# Designing a minibinder for a Patescibacteria transporter

How do you cover a greasy patch that has charges along its rim? Nonpolar side chains can pack against the patch, but charged groups need either a partner or continued access to water. That is the problem posed by this site on a transporter from the Patescibacteria group, whose sequence here may be a single domain.

The target: MTGQTNLFEVLKSLQVSCDGVEYGFASVKEYQSNSDDRILGTFKENEGLTIIASKEYFETNNIQYEGPYAKLTIEVHTSLELVGLTAVLARKLADNQISANVVAGYYHDHIFVQYAVRQKAVEAIENLKEVQIK

The starting minibinder, 76 residues long: VNIQSLELPNAVFFLVEEGDGAIFAEADKILHIITVTDKNTGEVRVYPLKNTDDFTDEEREDYFAQSALDIFEALQ

Computed backbone of the complex, before any changes:
Amino acid sequence: MTGQTNLFEVLKSLQVSCDGVEYGFASVKEYQSNSDDRILGTFKENEGLTIIASKEYFETNNIQYEGPYAKLTIEVHTSLELVGLTAVLARKLADNQISANVVAGYYHDHIFVQYAVRQKAVEAIENLKEVQIK
Amino acid sequence: VNIQSLELPNAVFFLVEEGDGAIFAEADKILHIITVTDKNTGEVRVYPLKNTDDFTDEEREDYFAQSALDIFEALQ
């Protein structure tokens, strides 16, 4: 098994990265099948297609978007059996007054926060390594 | 029974395990509830807690830990 199943062991070795790119979220009415490298992903909803992409993509294409956001990647491979990781991360960020949007990838969880607080968010998450496990 | 905890300012999280059984629990210091997830089934349950505002930190931790243990035992 490649994933870790003990949450507190994962938190002690937690690594978080941020690529420094400004991202946004938008909804469009039609399916767009393009391979633009600036698109991170899409998600179909009843109201339209959610697009997660760089700020540059949206501005170049005159698409109205919410942002800018930073993308924080939790560098451990998340296991389907790793109960509680999101709950702890969300509570830690909320305690620091940071709103977070979590996107679960196949290999990693990603957390979108407002771009301006990206360093505060990374520090908050990394401080979990210093919290005593009893 | 193995119990581990992690404390944040407004909540304490617990992992409780024995044999094949396991739960993840979040005891909320403000809302006075403990939310328990069965790690095997994913089922989530919410239980009331006493108001612990007048407990010492040690008393509160002991109460939360015992609550998590009691719930774990009941779910087995």

The target's helices present Leu7, Phe8, Leu11, Ala87 and Val88, alongside the charged Arg91, Lys92 and Asp95. Its tail runs from Val131 to Lys134. The binder meets this surface mainly with its strands.

None of these binders has been made or tested, so every structure and outcome is a prediction. Each design is built on the current lead and compared with it.

## 1. What do Phe24Tyr and Glu61Arg do?

With Phe24Tyr and Glu61Arg, the design scores far below the starting binder and has no reliable pose. Binder Phe24 originally rests on target Leu7, Val83, Gly84 and Ala87, where a hydroxyl may be hard to bury. Arg61 could also repel target Lys134, so either replacement might be responsible.

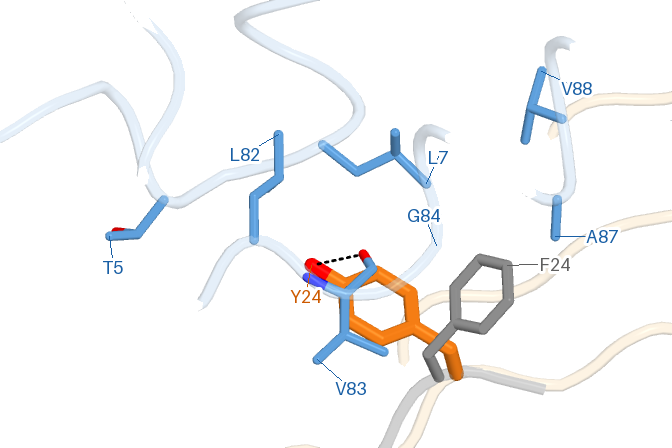
Phe24Tyr near target Leu7, Val83 and Ala87, with the old side chain gray, the new one orange and target residues blue. Here and below, any dashes link polar atoms that lie close in one sampled model; a bond that most other predictions lack is treated as absent in the text.

## 2. How do Phe13Trp and Leu15Met fare?

Phe13Trp with Leu15Met is expected to be a much weaker binder, and cannot be placed with confidence. In the lead, Phe13 sits among target Phe8, Ala87, Val88 and Arg91, while Leu15 touches Phe8. Tryptophan's larger ring may not fit, though its effect is not separated from methionine's.

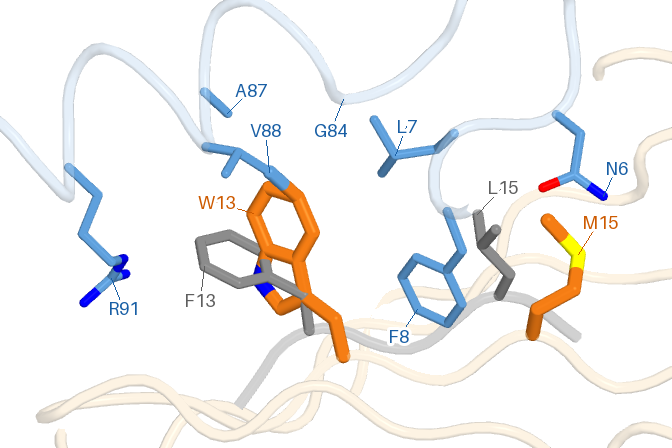
Phe13Trp and Leu15Met with target Phe8, Ala87, Val88 and Arg91.

## 3. What about Asn10Arg and Glu61Trp?

Asn10Arg plus Glu61Trp scores about level with the lead and is not kept. Both original residues only graze the target. Trp61 now lies against target Lys134, and Arg10 against target Arg91. The latter brings positive charges together, which may offset the added packing.

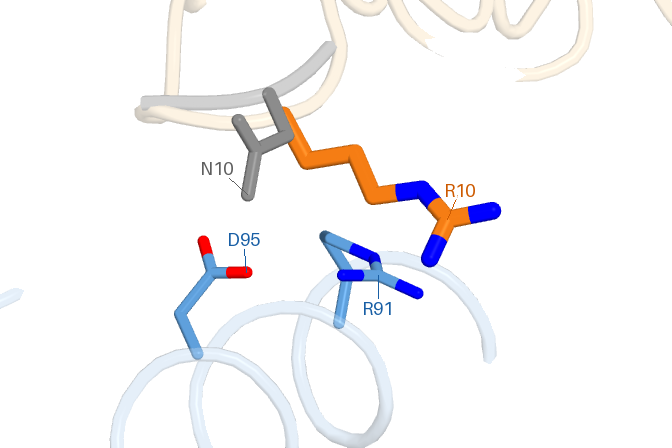
Asn10Arg beside target Arg91 and Asp95.

## 4. What follows from Ser5Asp and Leu15Ile?

The Ser5Asp and Leu15Ile design scores below the lead. Asp5 keeps the backbone hydrogen bond to target Lys134 and adds packing there, and Ile15 still touches target Phe8. Binder Lys39 loses its hydrogen bond to the backbone of target Thr5, but the contacts offer no clear explanation.

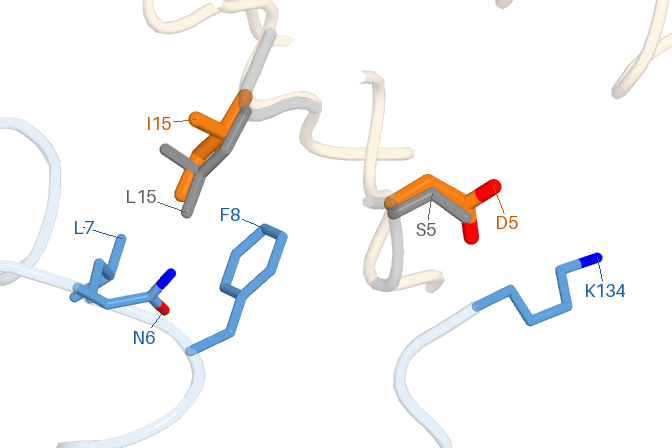
Ser5Asp and Leu15Ile with target Phe8 and Lys134.

## 5. And Ser5Ile with Leu15Phe?

Together, Ser5Ile and Leu15Phe give what is expected to be a weaker binder, with an uncertain pose. Both add bulk, one where the binder's strand pairs with target Lys134 and the other against target Phe8. Crowding at either spot is plausible.

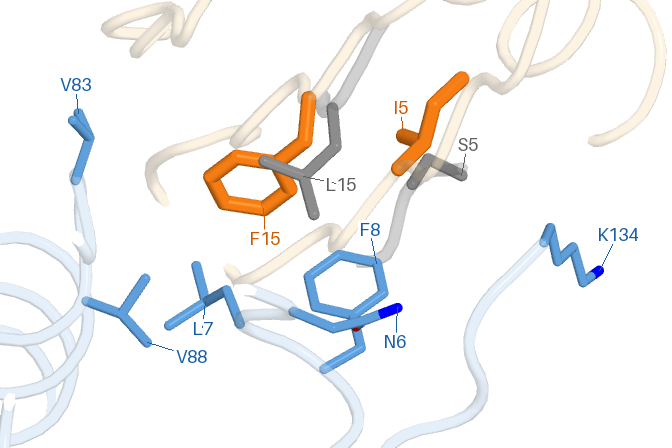
Ser5Ile and Leu15Phe near target Leu7, Phe8 and Lys134.

## 6. What does Leu6Met change?

Leu6Met scores above the starting binder and becomes the current lead. On the binder's first strand, Leu6 touches target Phe8, Val131 and Ile133; methionine trades Ile133 for Leu11. Its flexible, unbranched chain probably reaches further into this nonpolar groove. Binder Phe24 also gains contact with target Val88, while binder Lys39 gives up its bond to target Thr5.

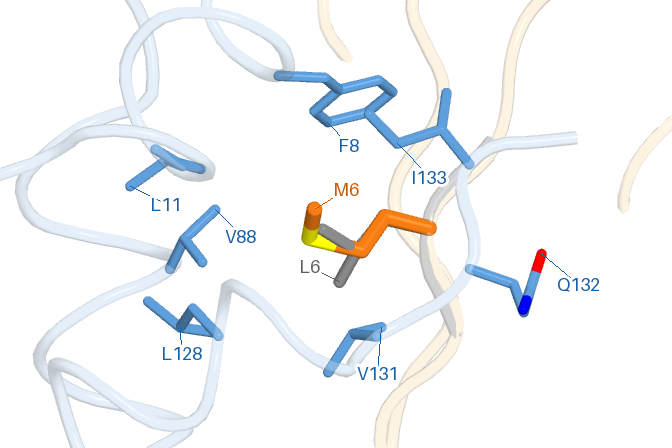
Leu6Met among target Phe8, Leu11, Val131 and Ile133.

## 7. Do Phe14Tyr and Lys39Glu matter?

Phe14Tyr with Lys39Glu leaves the score essentially unchanged, and the lead stays. Either ring at binder position 14 only brushes target Phe8. Glu39 rests on target Val83 as lysine does, suggesting that the sign of the charge matters little there.

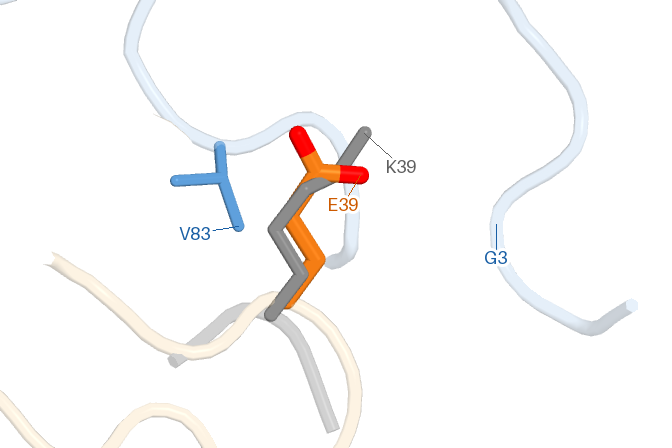
Lys39Glu near target Gly3 and Val83.

## 8. What happens with Pro9Glu?

Pro9Glu scores on a par with the lead and is set aside. Like proline, this loop glutamate touches target Asp95, but it brings a like charge close. Binder Leu8 and Asn10 gain contact with target Leu128 and Asp95 respectively, perhaps balancing the repulsion.

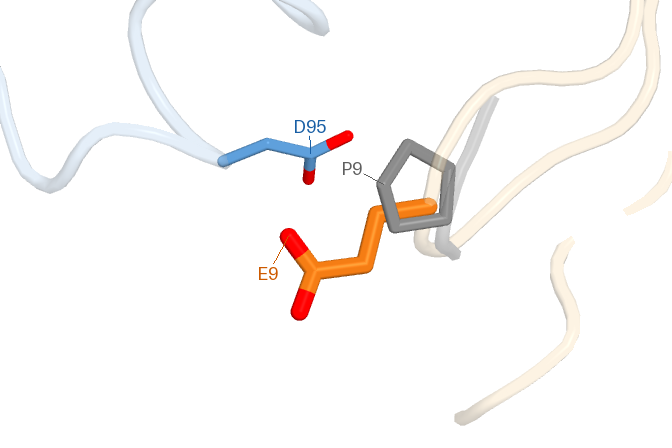
Pro9Glu beside target Asp95.

## 9. How do Glu7Tyr and Phe14Tyr compare?

Glu7Tyr and Phe14Tyr together score below the lead. Where Glu7 skims the target's tail, Tyr7 makes a backbone hydrogen bond with Gln132 and leans on Lys134, but binder Gln4 loses target Ile133. Tyr14 remains peripheral and appeared harmless in design 7, so Tyr7 is the likelier cause.

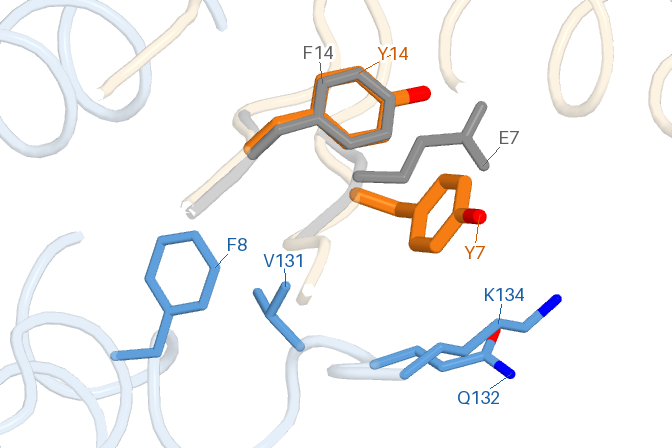
Glu7Tyr and Phe14Tyr with target Phe8, Gln132 and Lys134.

## 10. What comes of Ile33Thr and Glu61Trp?

Ile33Thr with Glu61Trp is expected to be a stronger binder and takes over as the current lead. Binder position 33 makes no lasting target contact before or after. On the binder's helix, Glu61 has a salt bridge to target Lys134 in the outgoing lead; tryptophan instead packs against that lysine, whose long carbon chain suits a flat ring.

Binder Ser5 adds a side-chain hydrogen bond to the Lys134 backbone, and Met6 reaches target Lys12. Trp61 is the more visible change, but neither replacement is tried alone.

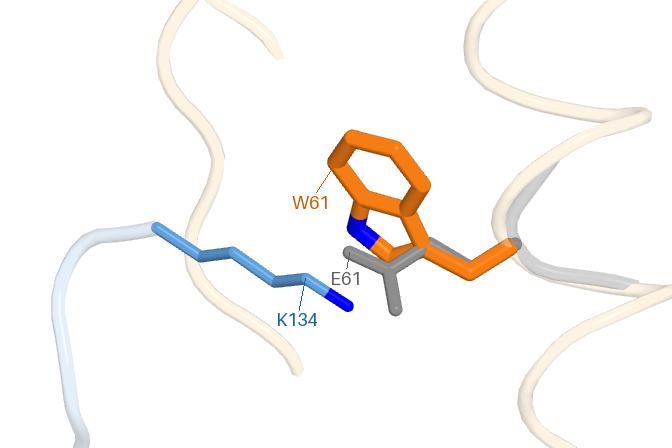
Glu61Trp beside target Lys134.

## 11. What do Pro9Glu and Lys39Leu do together?

Pro9Glu plus Lys39Leu scores above the lead and replaces it. Lys39 touches target Val83, whereas Leu39 also reaches target Met1 and Gln4. The backbones of binder Glu9 and Asn10 now hydrogen bond to target Asp95, despite Glu9's like charge. Binder Phe24 and Thr37 lose contact with Val83.

Pro9Glu alone made no difference on an earlier lead, which hints at leucine's nonpolar packing, though the two may cooperate.

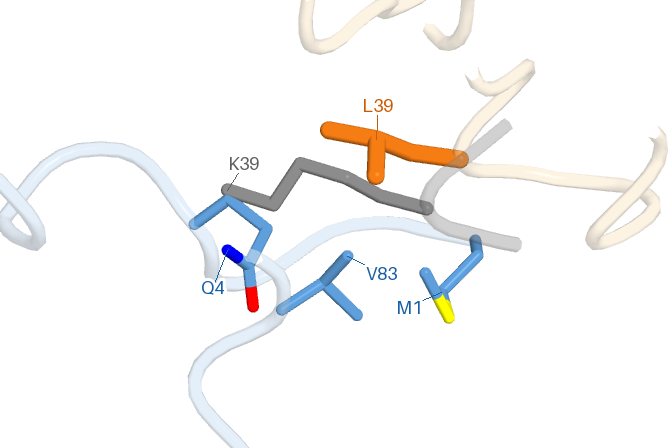
Lys39Leu with target Met1, Gln4 and Val83.

## 12. Does Leu8Ile make a difference?

Leu8Ile scores far below the lead. Binder Leu8 spans target Arg91, Lys92 and Val131, but isoleucine keeps only Arg91, and binder Glu9 loses its backbone bond to target Asp95. The two side chains are isomers, so shape is the likely issue: isoleucine branches closer to the backbone.

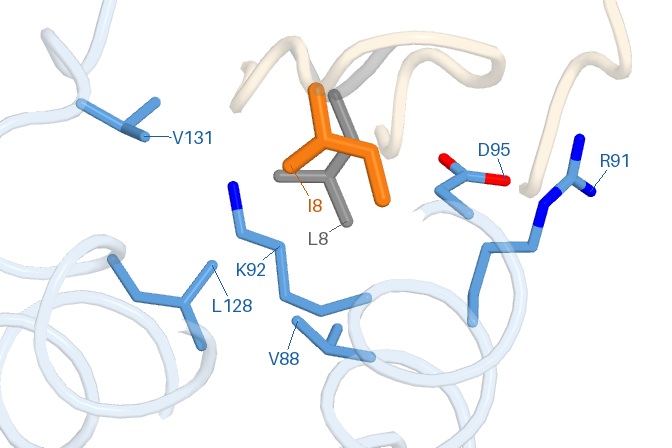
Leu8Ile among target Arg91, Lys92 and Val131.

## 13. What is the effect of Glu26Leu?

Glu26Leu is expected to be a much weaker binder. Glu26, on the binder's third strand, forms a salt bridge with target Arg91, which leucine hardly reaches. Losing that charge pairing probably explains the drop. Binder Glu9's bond to target Asp95 and Leu15's contact with target Leu7 also disappear.

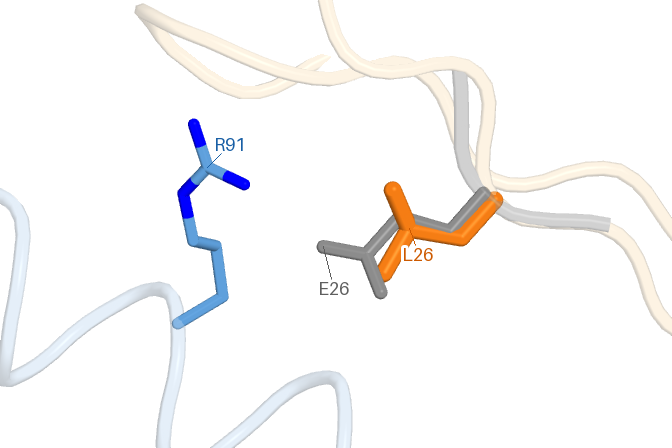
Glu26Leu beside target Arg91.

## 14. And Gln4Leu with Glu26Gln?

Gln4Leu combined with Glu26Gln scores below the lead. Binder Leu4 touches target Phe8 and Ile133 just as glutamine does. Gln26 keeps glutamate's shape without its charge and only brushes target Ala87 and Arg91, making the missing salt bridge the main suspect.

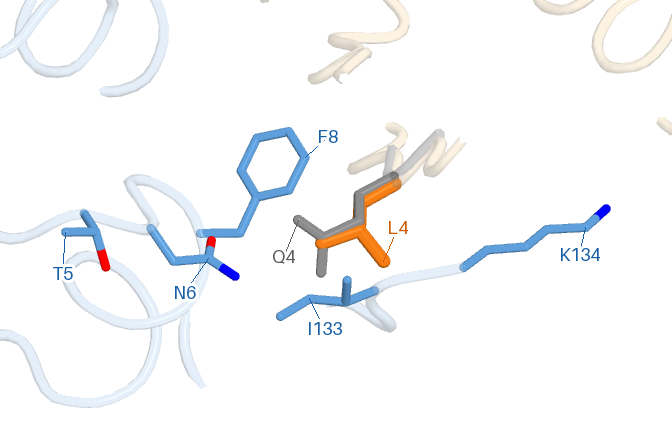
Gln4Leu near target Phe8 and Ile133.

## 15. How do Glu7Asp and Leu8Trp fare?

With Glu7Asp and Leu8Trp, the design scores far below the lead and yields no dependable pose. Binder Glu7 has little target contact to lose, whereas Leu8 nestles among target Arg91, Lys92 and Val131. Tryptophan may be too large for that space, although Asp7 could contribute.

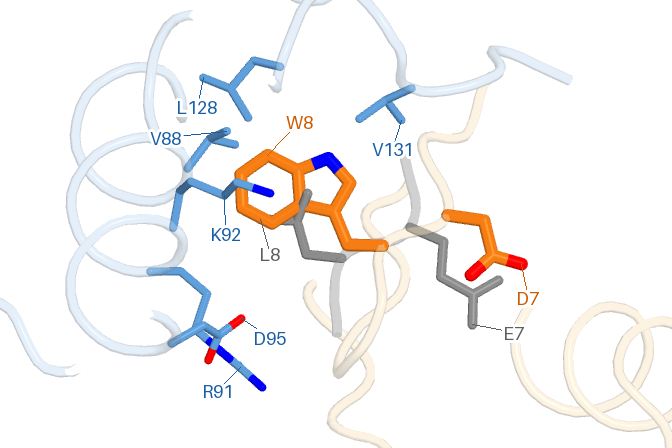
Leu8Trp and Glu7Asp near target Arg91, Lys92 and Val131.

## 16. What about Glu9Tyr and Phe24Ala?

Glu9Tyr with Phe24Ala is expected to be a far weaker binder, and its placement is unresolved. Alanine removes the ring covering target Leu7, Gly84 and Ala87, probably leaving a gap. Tyr9 might also disturb the binder loop that bonds to target Asp95.

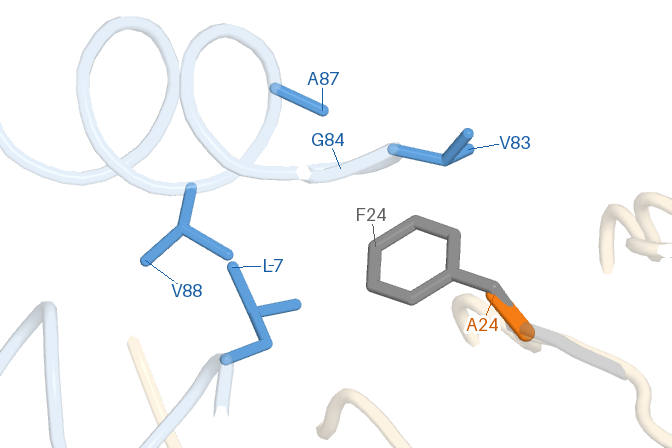
Phe24Ala, laid onto the earlier design's pose, with target Leu7, Gly84 and Ala87.

## 17. What does Ser5Phe change?

Ser5Phe scores well below the lead, a large drop. Phenylalanine keeps the backbone pairing with target Lys134 and packs against it, but cannot make serine's side-chain hydrogen bond. Binder Trp61 loses Lys134, and Met6 loses target Lys12. Together with the aspartate and isoleucine designs, this suggests that a small serine suits the position.

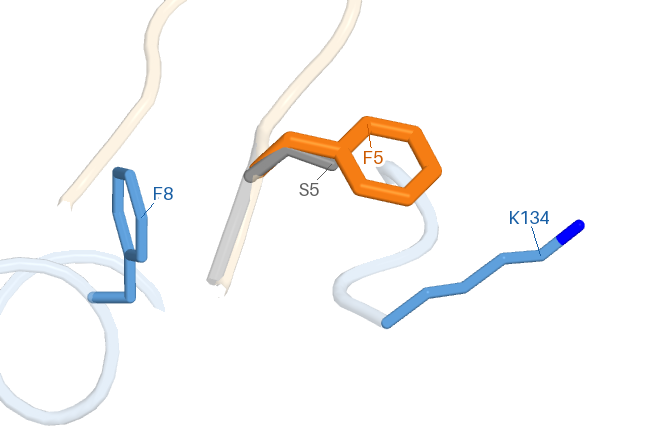
Ser5Phe with target Phe8 and Lys134.

## 18. What follows from Leu8Phe and Phe13Tyr?

Leu8Phe plus Phe13Tyr scores far below the lead, with no trustworthy pose. Both original binder residues lie against target Arg91, and Phe13 also covers Phe8, Ala87 and Val88. A bulky ring at position 8 or a buried hydroxyl at 13 could each upset that fit.

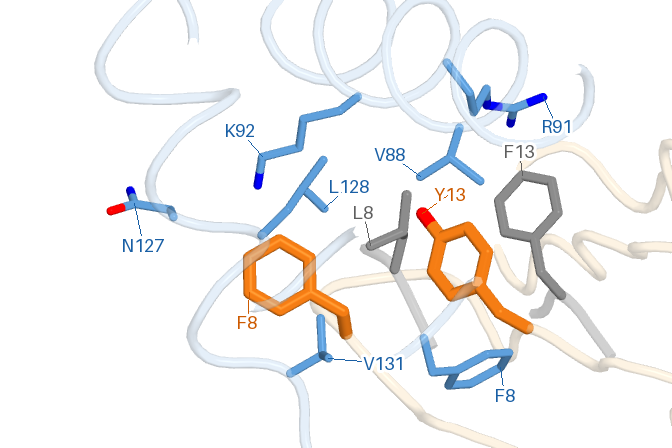
Leu8Phe and Phe13Tyr with target Phe8, Val88, Arg91 and Lys92.

## 19. What happens with Glu26Tyr?

Glu26Tyr is expected to be a much weaker binder. Aromatic rings can stack on arginine, but this one scarcely meets target Arg91, and the salt bridge is gone. Other contacts shift, with binder Phe24 trading target Ala87 for Val83. As with leucine and glutamine, the missing negative charge seems to matter.

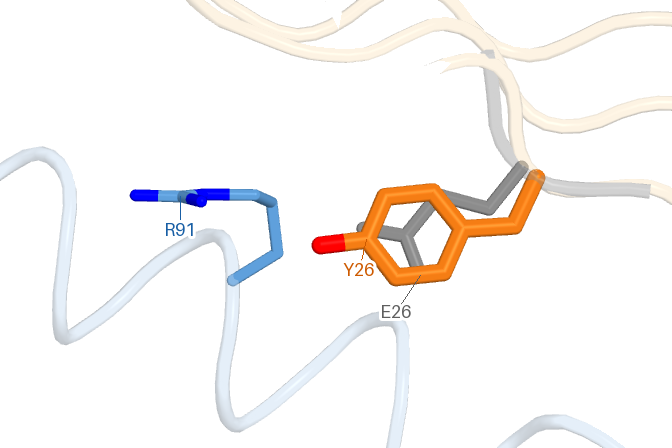
Glu26Tyr beside target Arg91.

## What does this target want?

The best overall is design 11, which carries Leu6Met, Pro9Glu, Ile33Thr, Lys39Leu and Glu61Trp. It scores far above the starting binder, and its interface is predicted with confidence.

The final sequence: VNIQSMELENAVFFLVEEGDGAIFAEADKILHTITVTDLNTGEVRVYPLKNTDDFTDEERWDYFAQSALDIFEALQ

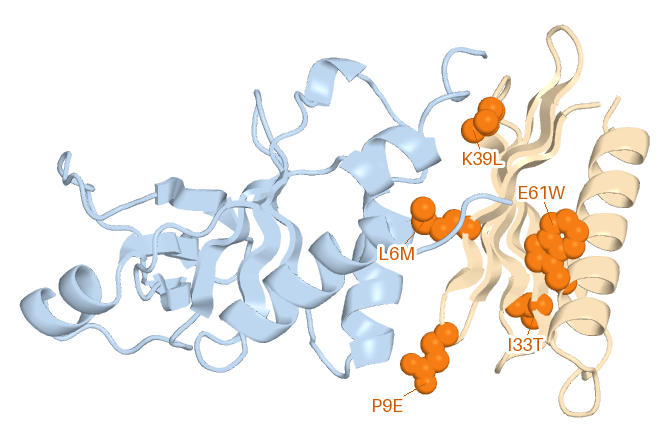
The final complex, with the target pale blue, the binder pale orange and side chains that differ from the start as orange spheres.

The predictions favor a closely fitted nonpolar center: binder Met6 reaching target Phe8 and Leu11, Leu8 between target Arg91, Lys92 and Val131, and Phe13 and Phe24 against the target's helices. The case for the phenylalanines is less direct, since they change only alongside other residues.

Around that center, they favor a negative charge at binder position 26, joining Asp28 in pairing with target Arg91, and a small serine at position 5 to bond with the target's tail. Binder Leu39 near target Met1 and Val83, Trp61 on target Lys134, and a loop at positions 9 and 10 that offers its backbone to target Asp95 all feature in improved designs, though only through paired replacements.

The changes to avoid, by these predictions, are neutralizing Glu26, enlarging Ser5 and reshaping Leu8, and probably resizing or adding hydroxyls to Phe13 and Phe24.